# Fitting a nanobody to an HxlR-type helix-turn-helix protein

The site on this target, an HTH hxlR-type domain-containing protein from unclassified Acidobacteriota, mixes arginines, histidines and asparagines with small nonpolar patches. A binder has to cover that surface without leaving its charged and polar groups unpartnered. All structures and outcomes here come from computation, not experiment.

Target: MSDLKEAEIKTLRIACQALGRKWTFQVLGELCRQPLRFNELQQRLPWISGRSLGRVLHHLENAGVIDRRVNDNRPPNVIYSIPTGDVLLREIIGLLARWGSQRSGKLAPPGKVPGEDNRR

Starting nanobody: EVQLVESGGGLVQPGGSLRLSCTTSTSILSEYIMGWYRQAPGKQRELVASIYDDGDTDYADSMKGRFTISRDNARNTVFLEMNNLTTEDTAVYYCNAVKLGYGDYPETYWGQGTQVTVSS

Folding the sequences together gives this model.
């Protein structure tokens, strides 16, 4: 934080506009695992109302953060996904999940060797 | 079941302004995401702006503060105020409504479109 330059702080405002809506990171977390239909997202995130899920998905599509695609099934389904080439976003979501887990006490503090307990 | 009727298009000189209206057949704006899209000849349809059931808005980056979406729920009407028009804004403008809370098959409606032509 103290190392961020003024121009980098301005760039964070762009990220906040794209990712700052309620439920964004929970939805993106599920989509990092696999592309999902609306009802599959709803089943994984039952505390989010269908109305709120609809809003955040529409916003993320408008912002170019996720893709919405109609498949060729019968009947056709809408599938949401994170673009496959957005490696940086996927890394950000993973880091956010790890940071959140450290606050809950479920992950080891930084400095624990990943292979020390059960390695492969 | 929901009908959308656009109006307010026409011929305008560069630098001019237009106000588009989209009237819905029923009182639905509190349950739908409303939007404006446009399609120029030979181009794909693109988002112009969206307005959510809670009043929040999204704009395509290329509109750069020249366009404003708004709504009047009492009149079942959504507006697009367009200022500083250029020939690049020439397109058919479509009103769109997406019902919130739908599952894998969201209820979506489109108007028939209104032509906007920017020419000397």
């Amino acid at each position: 934080m103290s190392d961020l330059k003024e121009a980098e702080i301005k760039t964070l405002r762009i990220a906040c506009q794209a990712l700052g809506r309620k439920w964004t990171f929970q939805v993106l977390g599920e989509l990092c695992r696999q592309p999902l239909r609306f009802n599959e997202l709803q089943q994984r995130l039952p505390w989010i109302s269908g109305r709120s899920l609809g809003r955040v998905l529409h916003h993320l599509e408008n912002a170019g953060v996720i893709d919405r695609r109609v498949n060729d099934n019968r009947p056709p389904n809408v599938i949401y996904s994170i673009p496959t080439g957005d490696v940086l976003l996927r890394e950000i979501i993973g880091l956010l999940a790890r940071w959140g887990s450290q606050r809950s006490g479920k992950l080891a503090p930084p400095g624990k060797v990943p292979g020390e307990d059960n390695r492969r | 079941e929901v009908q959308l009727v656009e109006s307010g298009g026409g011929l305008v000189q560069p630098g001019g302004s237009l106000r588009l209206s989209c009237t819905t057949s029923t009182s639905i704006l509190s349950e739908y995401i409303m939007g404006w899209y446009r399609q120029a000849p030979g181009k794909q349809r693109e988002l112009v702006a969206s307005i959510y059931d809670d009043g929040d808005t999204d704009y395509a980056d290329s509109m750069k503060g020249r366009f404003t979406i708004s709504r009047d729920n009492a009149r079942n009407t959504v507006f697009l105020e367009m200022n500083n028009l250029t020939t690049e804004d020439t397109a058919v403008y479509y009103c769109n409504a997406v019902k919130l809370g739908y599952g894998d098959y969201p209820e979506t409606y489109w108007g028939q479109g209104t032509q906007v032509t920017v020419s000397s």

Numbering runs sequentially along each chain and follows no antibody scheme. Changes are always in the binder, and target residues are marked as such. Each candidate is built on and compared with the baseline, the best design so far.

## D54E and L100V

Asp54 in CDR2 rests against target Arg55, and Leu100 in CDR3 against target Gly54 and Arg55. Predicted affinity increases, and this candidate becomes the baseline. Glu54 adds a salt bridge to that arginine, while Val100 contacts target Arg51. The new charge pairing may explain the gain, though neither change is isolated.

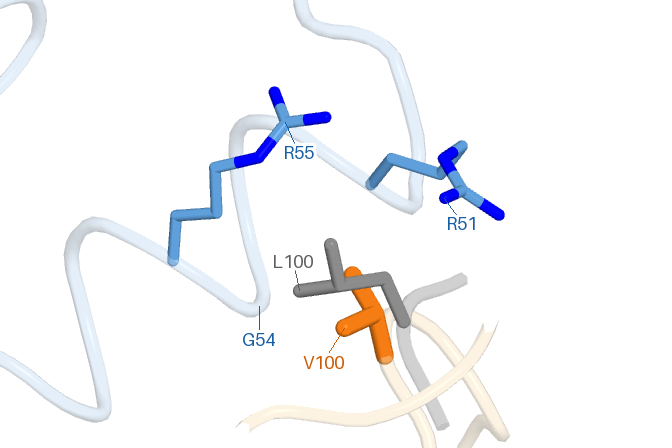
L100V beside target Arg51, Gly54 and Arg55, with the old side chain gray, the new one orange and target residues blue. The close-ups each come from a single predicted structure, whose polar contacts are dashed; a bond that most other predictions lack is treated as absent in the text.

## S30W and G103F

Ser30 in CDR1 hydrogen-bonds through its backbone to target Arg51, and Gly103 in CDR3 grazes target Phe38 and Asn39. Computed binding goes down sharply, so the baseline stays. No reliable pose emerges. Either ring could crowd its site, and losing glycine may also restrict the loop.

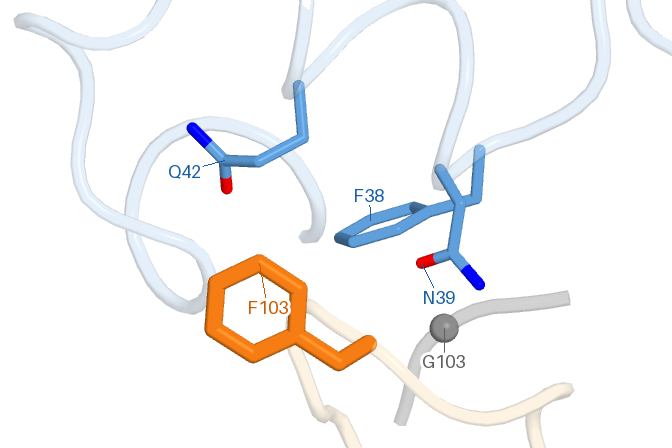
G103F near target Phe38, Asn39 and Gln42, with the variant laid onto the earlier pose.

## S30N and V100L

Ser30 has its backbone bond to target Arg51, which Val100 also touches. Predicted affinity falls, and both changes are dropped. The new residues keep those contacts, but CDR2 loses hydrogen bonds to target Arg21 and Asn62. Local contacts do not explain these distant losses.

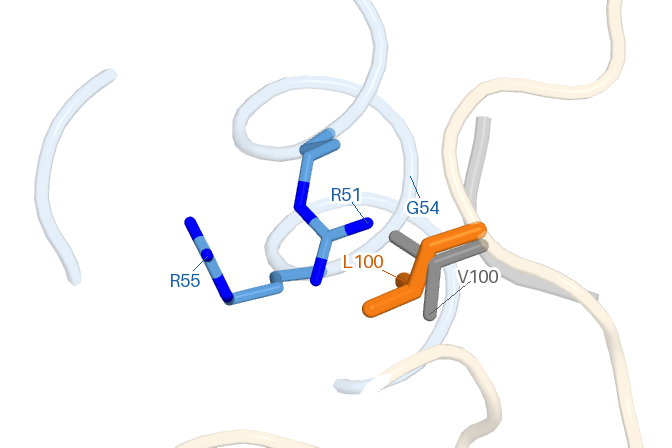
V100L with target Arg51, Gly54 and Arg55.

## V100L and Y102F

Val100 lies against target Arg51, while Tyr102 in CDR3 has no steady partner. Predicted affinity is essentially unchanged, and the baseline stands. Leu100 only brushes target Arg51 and Arg55, and Phe102 remains unengaged. Leucine seems tolerable, which casts suspicion on S30N in the previous candidate.

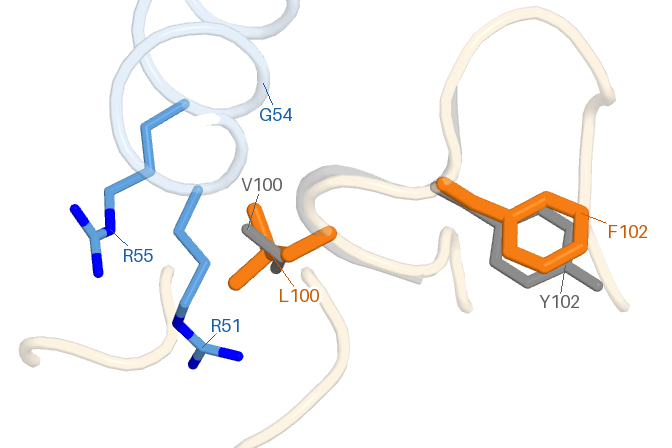
V100L and Y102F, shown with target Arg51, Gly54 and Arg55.

## D58N and G101I

Asp58 in CDR2 forms a salt bridge with target Arg21 and hydrogen bonds with target His59 and Asn62. Gly101 in CDR3 lightly touches target Phe38, Gly50, Arg51 and Gly54. The pair brings a large decrease in predicted affinity and is discarded. The model gives no dependable pose, perhaps because asparagine lacks the charge or because branched isoleucine fits poorly.

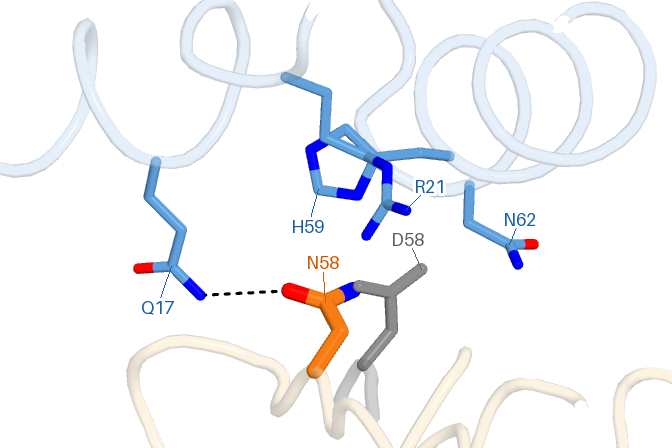
D58N among target Gln17, Arg21, His59 and Asn62.

## V100L and G101P

Val100 contacts target Arg51, and Gly101 skims the surface around it. Computed binding goes up, making this the new baseline. Leu100 sits on target Arg51 and Gly54, and Pro101 on target Gly50 and Arg51. Binder Tyr102 now reaches target Phe38 and Gly54, although CDR2 loses some hydrogen bonds to target Asn62.

Since V100L brought no gain in other pairings, proline is the likelier cause. Its compact ring can lie close to a helix where glycines leave room, and it may steady CDR3.

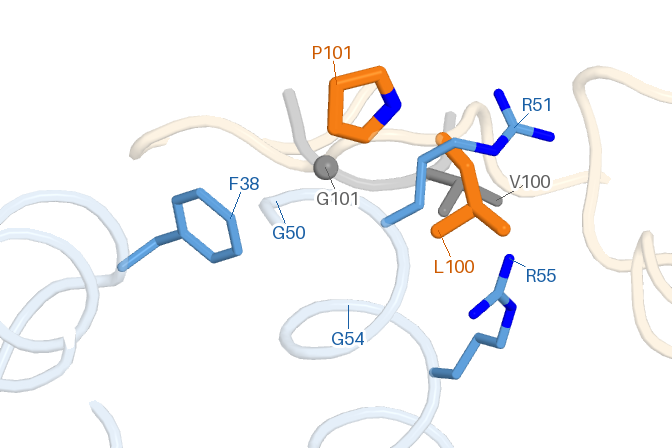
V100L and G101P with target Phe38, Gly50, Arg51, Gly54 and Arg55.

## Y52N and L100F

Tyr52 in CDR2 lies across target Arg21, Arg55 and His58, and Leu100 covers target Arg51 and Gly54. Predicted affinity falls steeply, so neither change is kept. The pose is uncertain. Asparagine probably cannot replace the ring's broad contact, and phenylalanine may suit position 100 poorly.

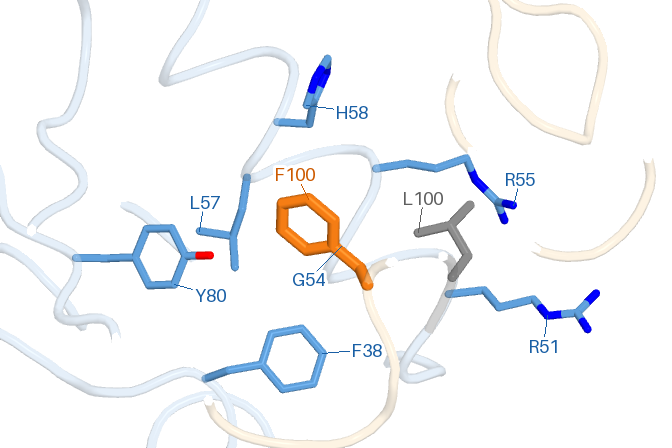
L100F amid target Phe38, Arg51, Gly54, Arg55, Leu57, His58 and Tyr80.

## D104V and Y105D

In CDR3, Asp104 forms a salt bridge with target Arg37 and hydrogen bonds with target Phe38, Asn39 and Val78. Tyr105 rests on target Val70, Pro76 and Val78. Computed binding goes down heavily, and the baseline holds. Val104 keeps only glancing contact, Asp105 has no steady partner, and binder Pro106 leaves target Val78. The chemistry looks inverted, with a hydrocarbon at the polar site and a charge at the nonpolar one.

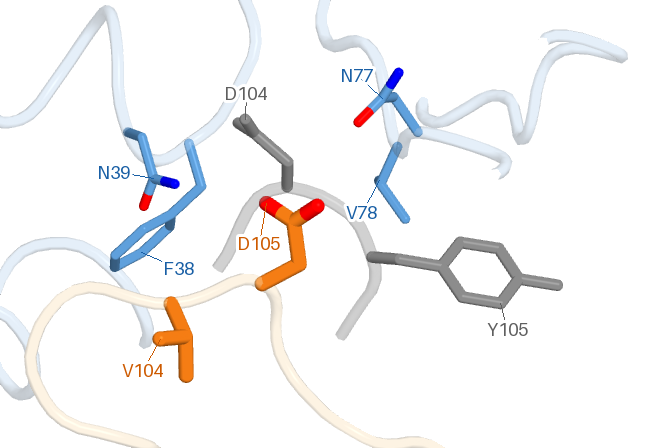
D104V and Y105D near target Phe38, Asn39, Asn77 and Val78, with the old binder laid onto the new pose.

## S50N and L100F

Ser50 in CDR2 hydrogen-bonds to target His58, while Leu100 contacts target Arg51 and Gly54. Predicted affinity decreases greatly, and the candidate is set aside. Asn50 keeps the bond, but Phe100 shifts to target Gly54 and Arg55. Binder Asp56 gains a salt bridge to target Arg55, while Ser30, Tyr52 and Glu54 each lose an arginine contact. The larger side chains may displace the neighbouring loops.

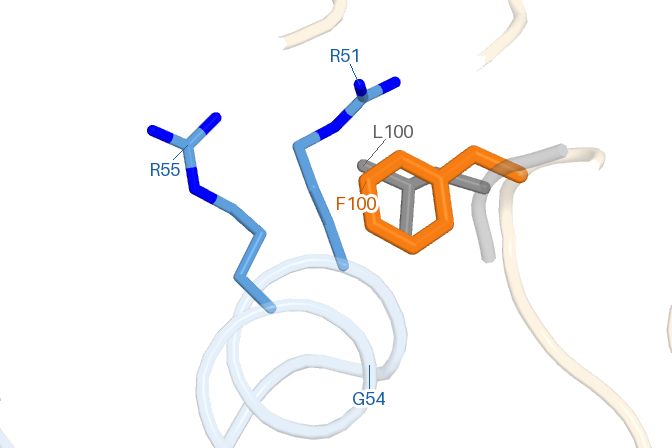
L100F against target Arg51, Gly54 and Arg55.

## Y52Q and P106Y

Tyr52 spans target Arg21, Arg55 and His58, and Pro106 in CDR3 sits on target Val78. A sharp fall in predicted affinity leaves the baseline in place. No convincing pose is found. Glutamine lacks the aromatic face, and removing proline may loosen CDR3.

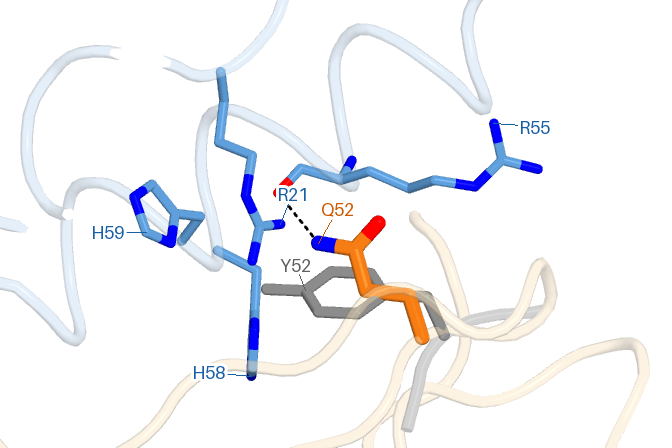
Y52Q with target Arg21, Arg55, His58 and His59.

## Y52W and D58R

Tyr52 and Asp58 both meet target Arg21, by packing and by a salt bridge respectively. Computed binding goes far down, and the pair is dropped. The complex cannot be modelled with confidence. Arg58 would put a positive charge beside that arginine, so repulsion is plausible, and the effect of tryptophan cannot be separated from it.

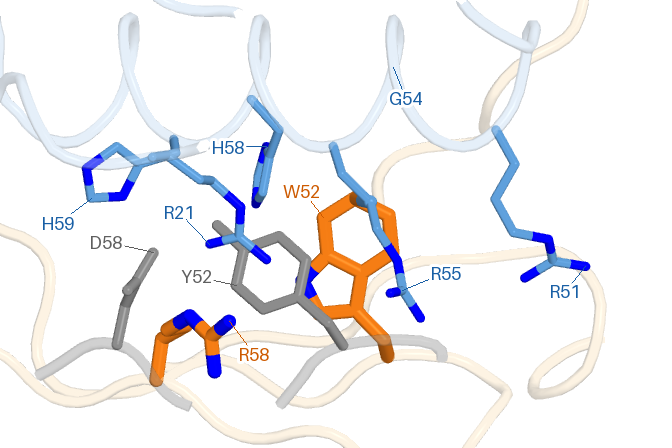
Y52W and D58R with target Arg21, Arg51, Gly54, Arg55, His58 and His59.

## S50W and L100W

Ser50 bonds to target His58, and Leu100 lies on target Arg51 and Gly54. Predicted affinity falls a long way, so the baseline remains. There is no trustworthy pose, possibly because one or both tryptophans exceed the available space.

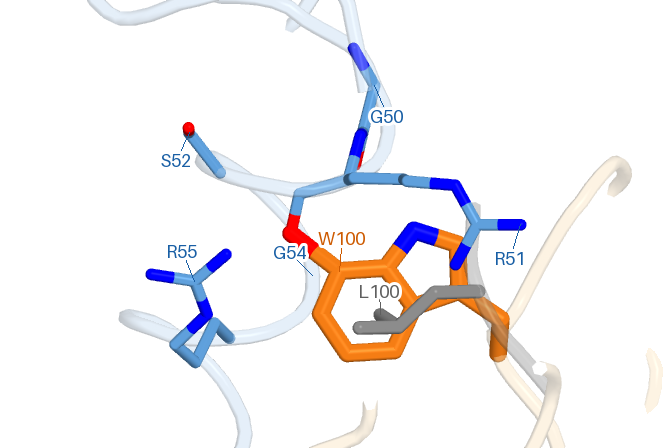
L100W near target Gly50, Arg51, Ser52, Gly54 and Arg55.

## Y102F and Y105M

Tyr102 now contacts target Phe38, Gly54 and Leu57 and hydrogen-bonds to target His58. Tyr105 covers target Val70, Pro76 and Val78. Predicted affinity rises, and this candidate takes over as the baseline.

Phe102 packs against target Phe38, Gly54 and His58, while Met105 keeps only target Val70. Binder Ser50 and Tyr52 regain hydrogen bonds to target Asn62, and Tyr52 also bonds to target His58. Removing the hydroxyl at 102 may free that histidine for CDR2, though methionine could share the credit. Y102F appeared neutral earlier, when the ring had no steady contact, so its value may depend on Pro101.

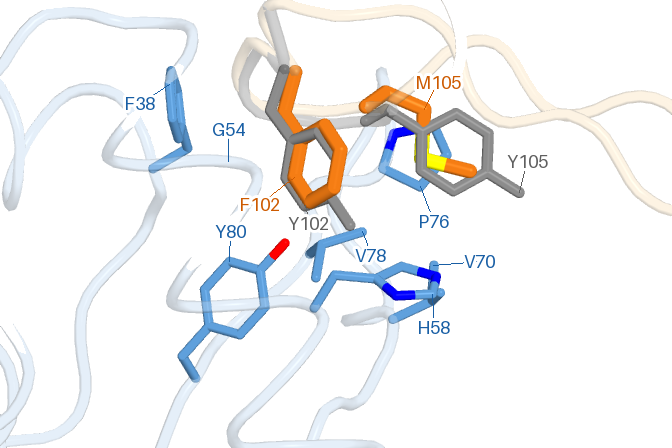
Y102F and Y105M with target Phe38, Gly54, His58, Val70, Pro76, Val78 and Tyr80.

## S30N and L100E

Ser30 and Leu100 both touch target Arg51, and the leucine also covers target Gly54. Computed binding goes down drastically, and neither change survives. The pose is unresolved. Despite the nearby arginines, position 100 may need nonpolar packing more than charge, but S30N is also suspect.

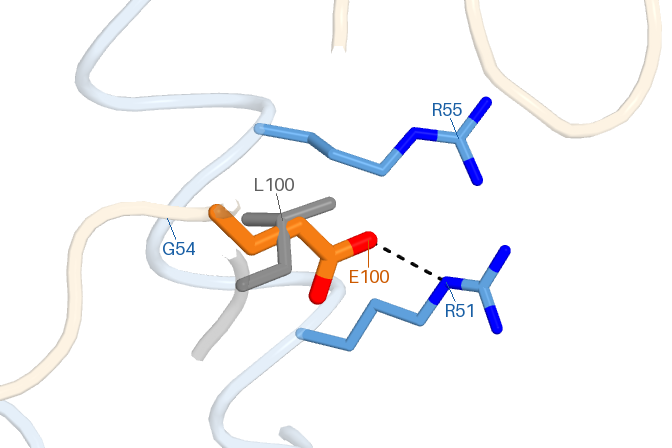
L100E beside target Arg51, Gly54 and Arg55.

## Y52F and D58E

Tyr52 hydrogen-bonds to target His58, His59 and Asn62. Asp58 pairs with target Arg21 and also bonds to target His59 and Asn62. Predicted affinity decreases, and the baseline is retained. Phe52 still packs but loses the hydrogen bonds. Glu58 keeps the salt bridge but lets go of target Asn62, as does binder Ser50. This network seems to need the hydroxyl, the shorter acid, or both.

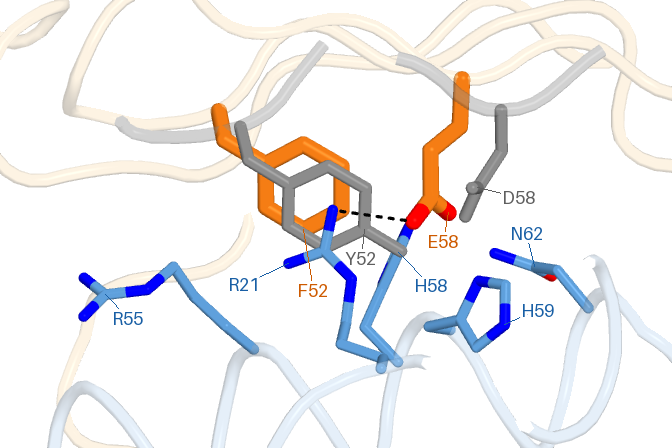
Y52F and D58E with target Arg21, Arg55, His58, His59 and Asn62.

## E54D and P106A

Glu54 forms a salt bridge with target Arg55, and Pro106 rests on target Val78. The result is a large fall in predicted affinity, with no change of baseline. Asp54 keeps the bridge, so glutamate is not required for it. Ala106 hardly reaches target Arg68 and Val78, and binder Tyr52 and Asp58 lose their bonds to target Asn62. Losing proline's packing and rigidity is a plausible cause, though unproven.

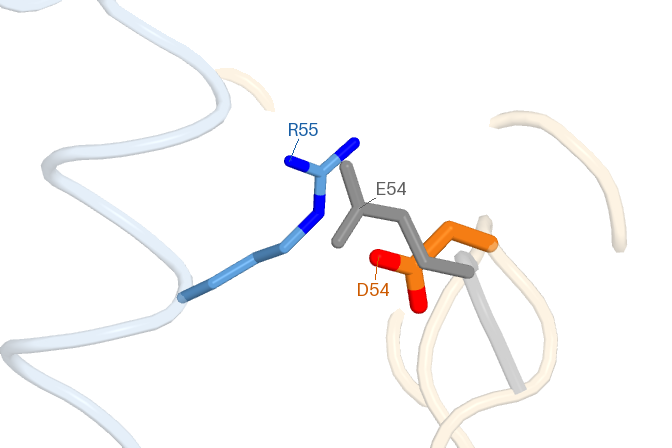
E54D beside target Arg55.

## D53G and E54I

Asp53 in CDR2 forms salt bridges with target Arg51 and Arg55, and Glu54 also pairs with the latter. Computed binding goes down severely, and the changes are rejected. No credible pose remains, probably because both arginines lose their acidic partners.

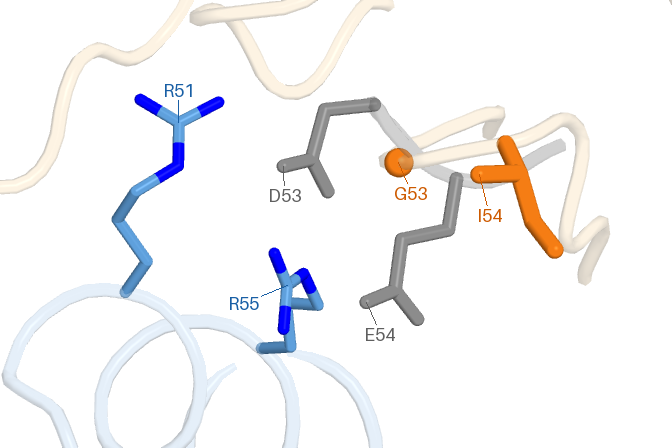
D53G and E54I near target Arg51 and Arg55, with the variant laid onto the earlier pose.

## What this target wants

The best design carries D54E, G101P, Y102F and Y105M, with position 100 back at leucine. Its interface is modelled confidently, and its predicted affinity is far above that of the starting nanobody.

Final nanobody: EVQLVESGGGLVQPGGSLRLSCTTSTSILSEYIMGWYRQAPGKQRELVASIYDEGDTDYADSMKGRFTISRDNARNTVFLEMNNLTTEDTAVYYCNAVKLPFGDMPETYWGQGTQVTVSS

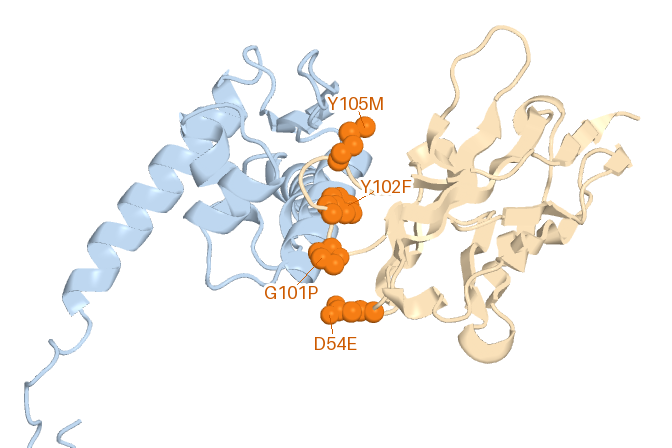
The final complex, with the target pale blue, the binder pale orange and side chains that differ from the start as orange spheres.

The predictions favor acids facing the target's arginines: Asp53 and Glu54 at target Arg51 and Arg55, Asp58 at target Arg21, and Asp104 at target Arg37. They also favor Tyr52, whose ring packs on the helix while it shares a hydrogen-bond network around target Asn62 with Ser50 and Asp58.

In CDR3, the preference is for close nonpolar packing: leucine or valine at 100, Pro101 and Phe102 along the glycine-bearing helix, Met105 on target Val70, and Pro106 on target Val78.

The predictions argue against removing or reversing those acidic charges, replacing Tyr52 or Pro106, enlarging Ser30, Ser50 or Gly103, placing an aromatic or acid at 100, and putting an acid at 105. Because every candidate pairs two changes, these preferences are firmer as a pattern than for any single substitution.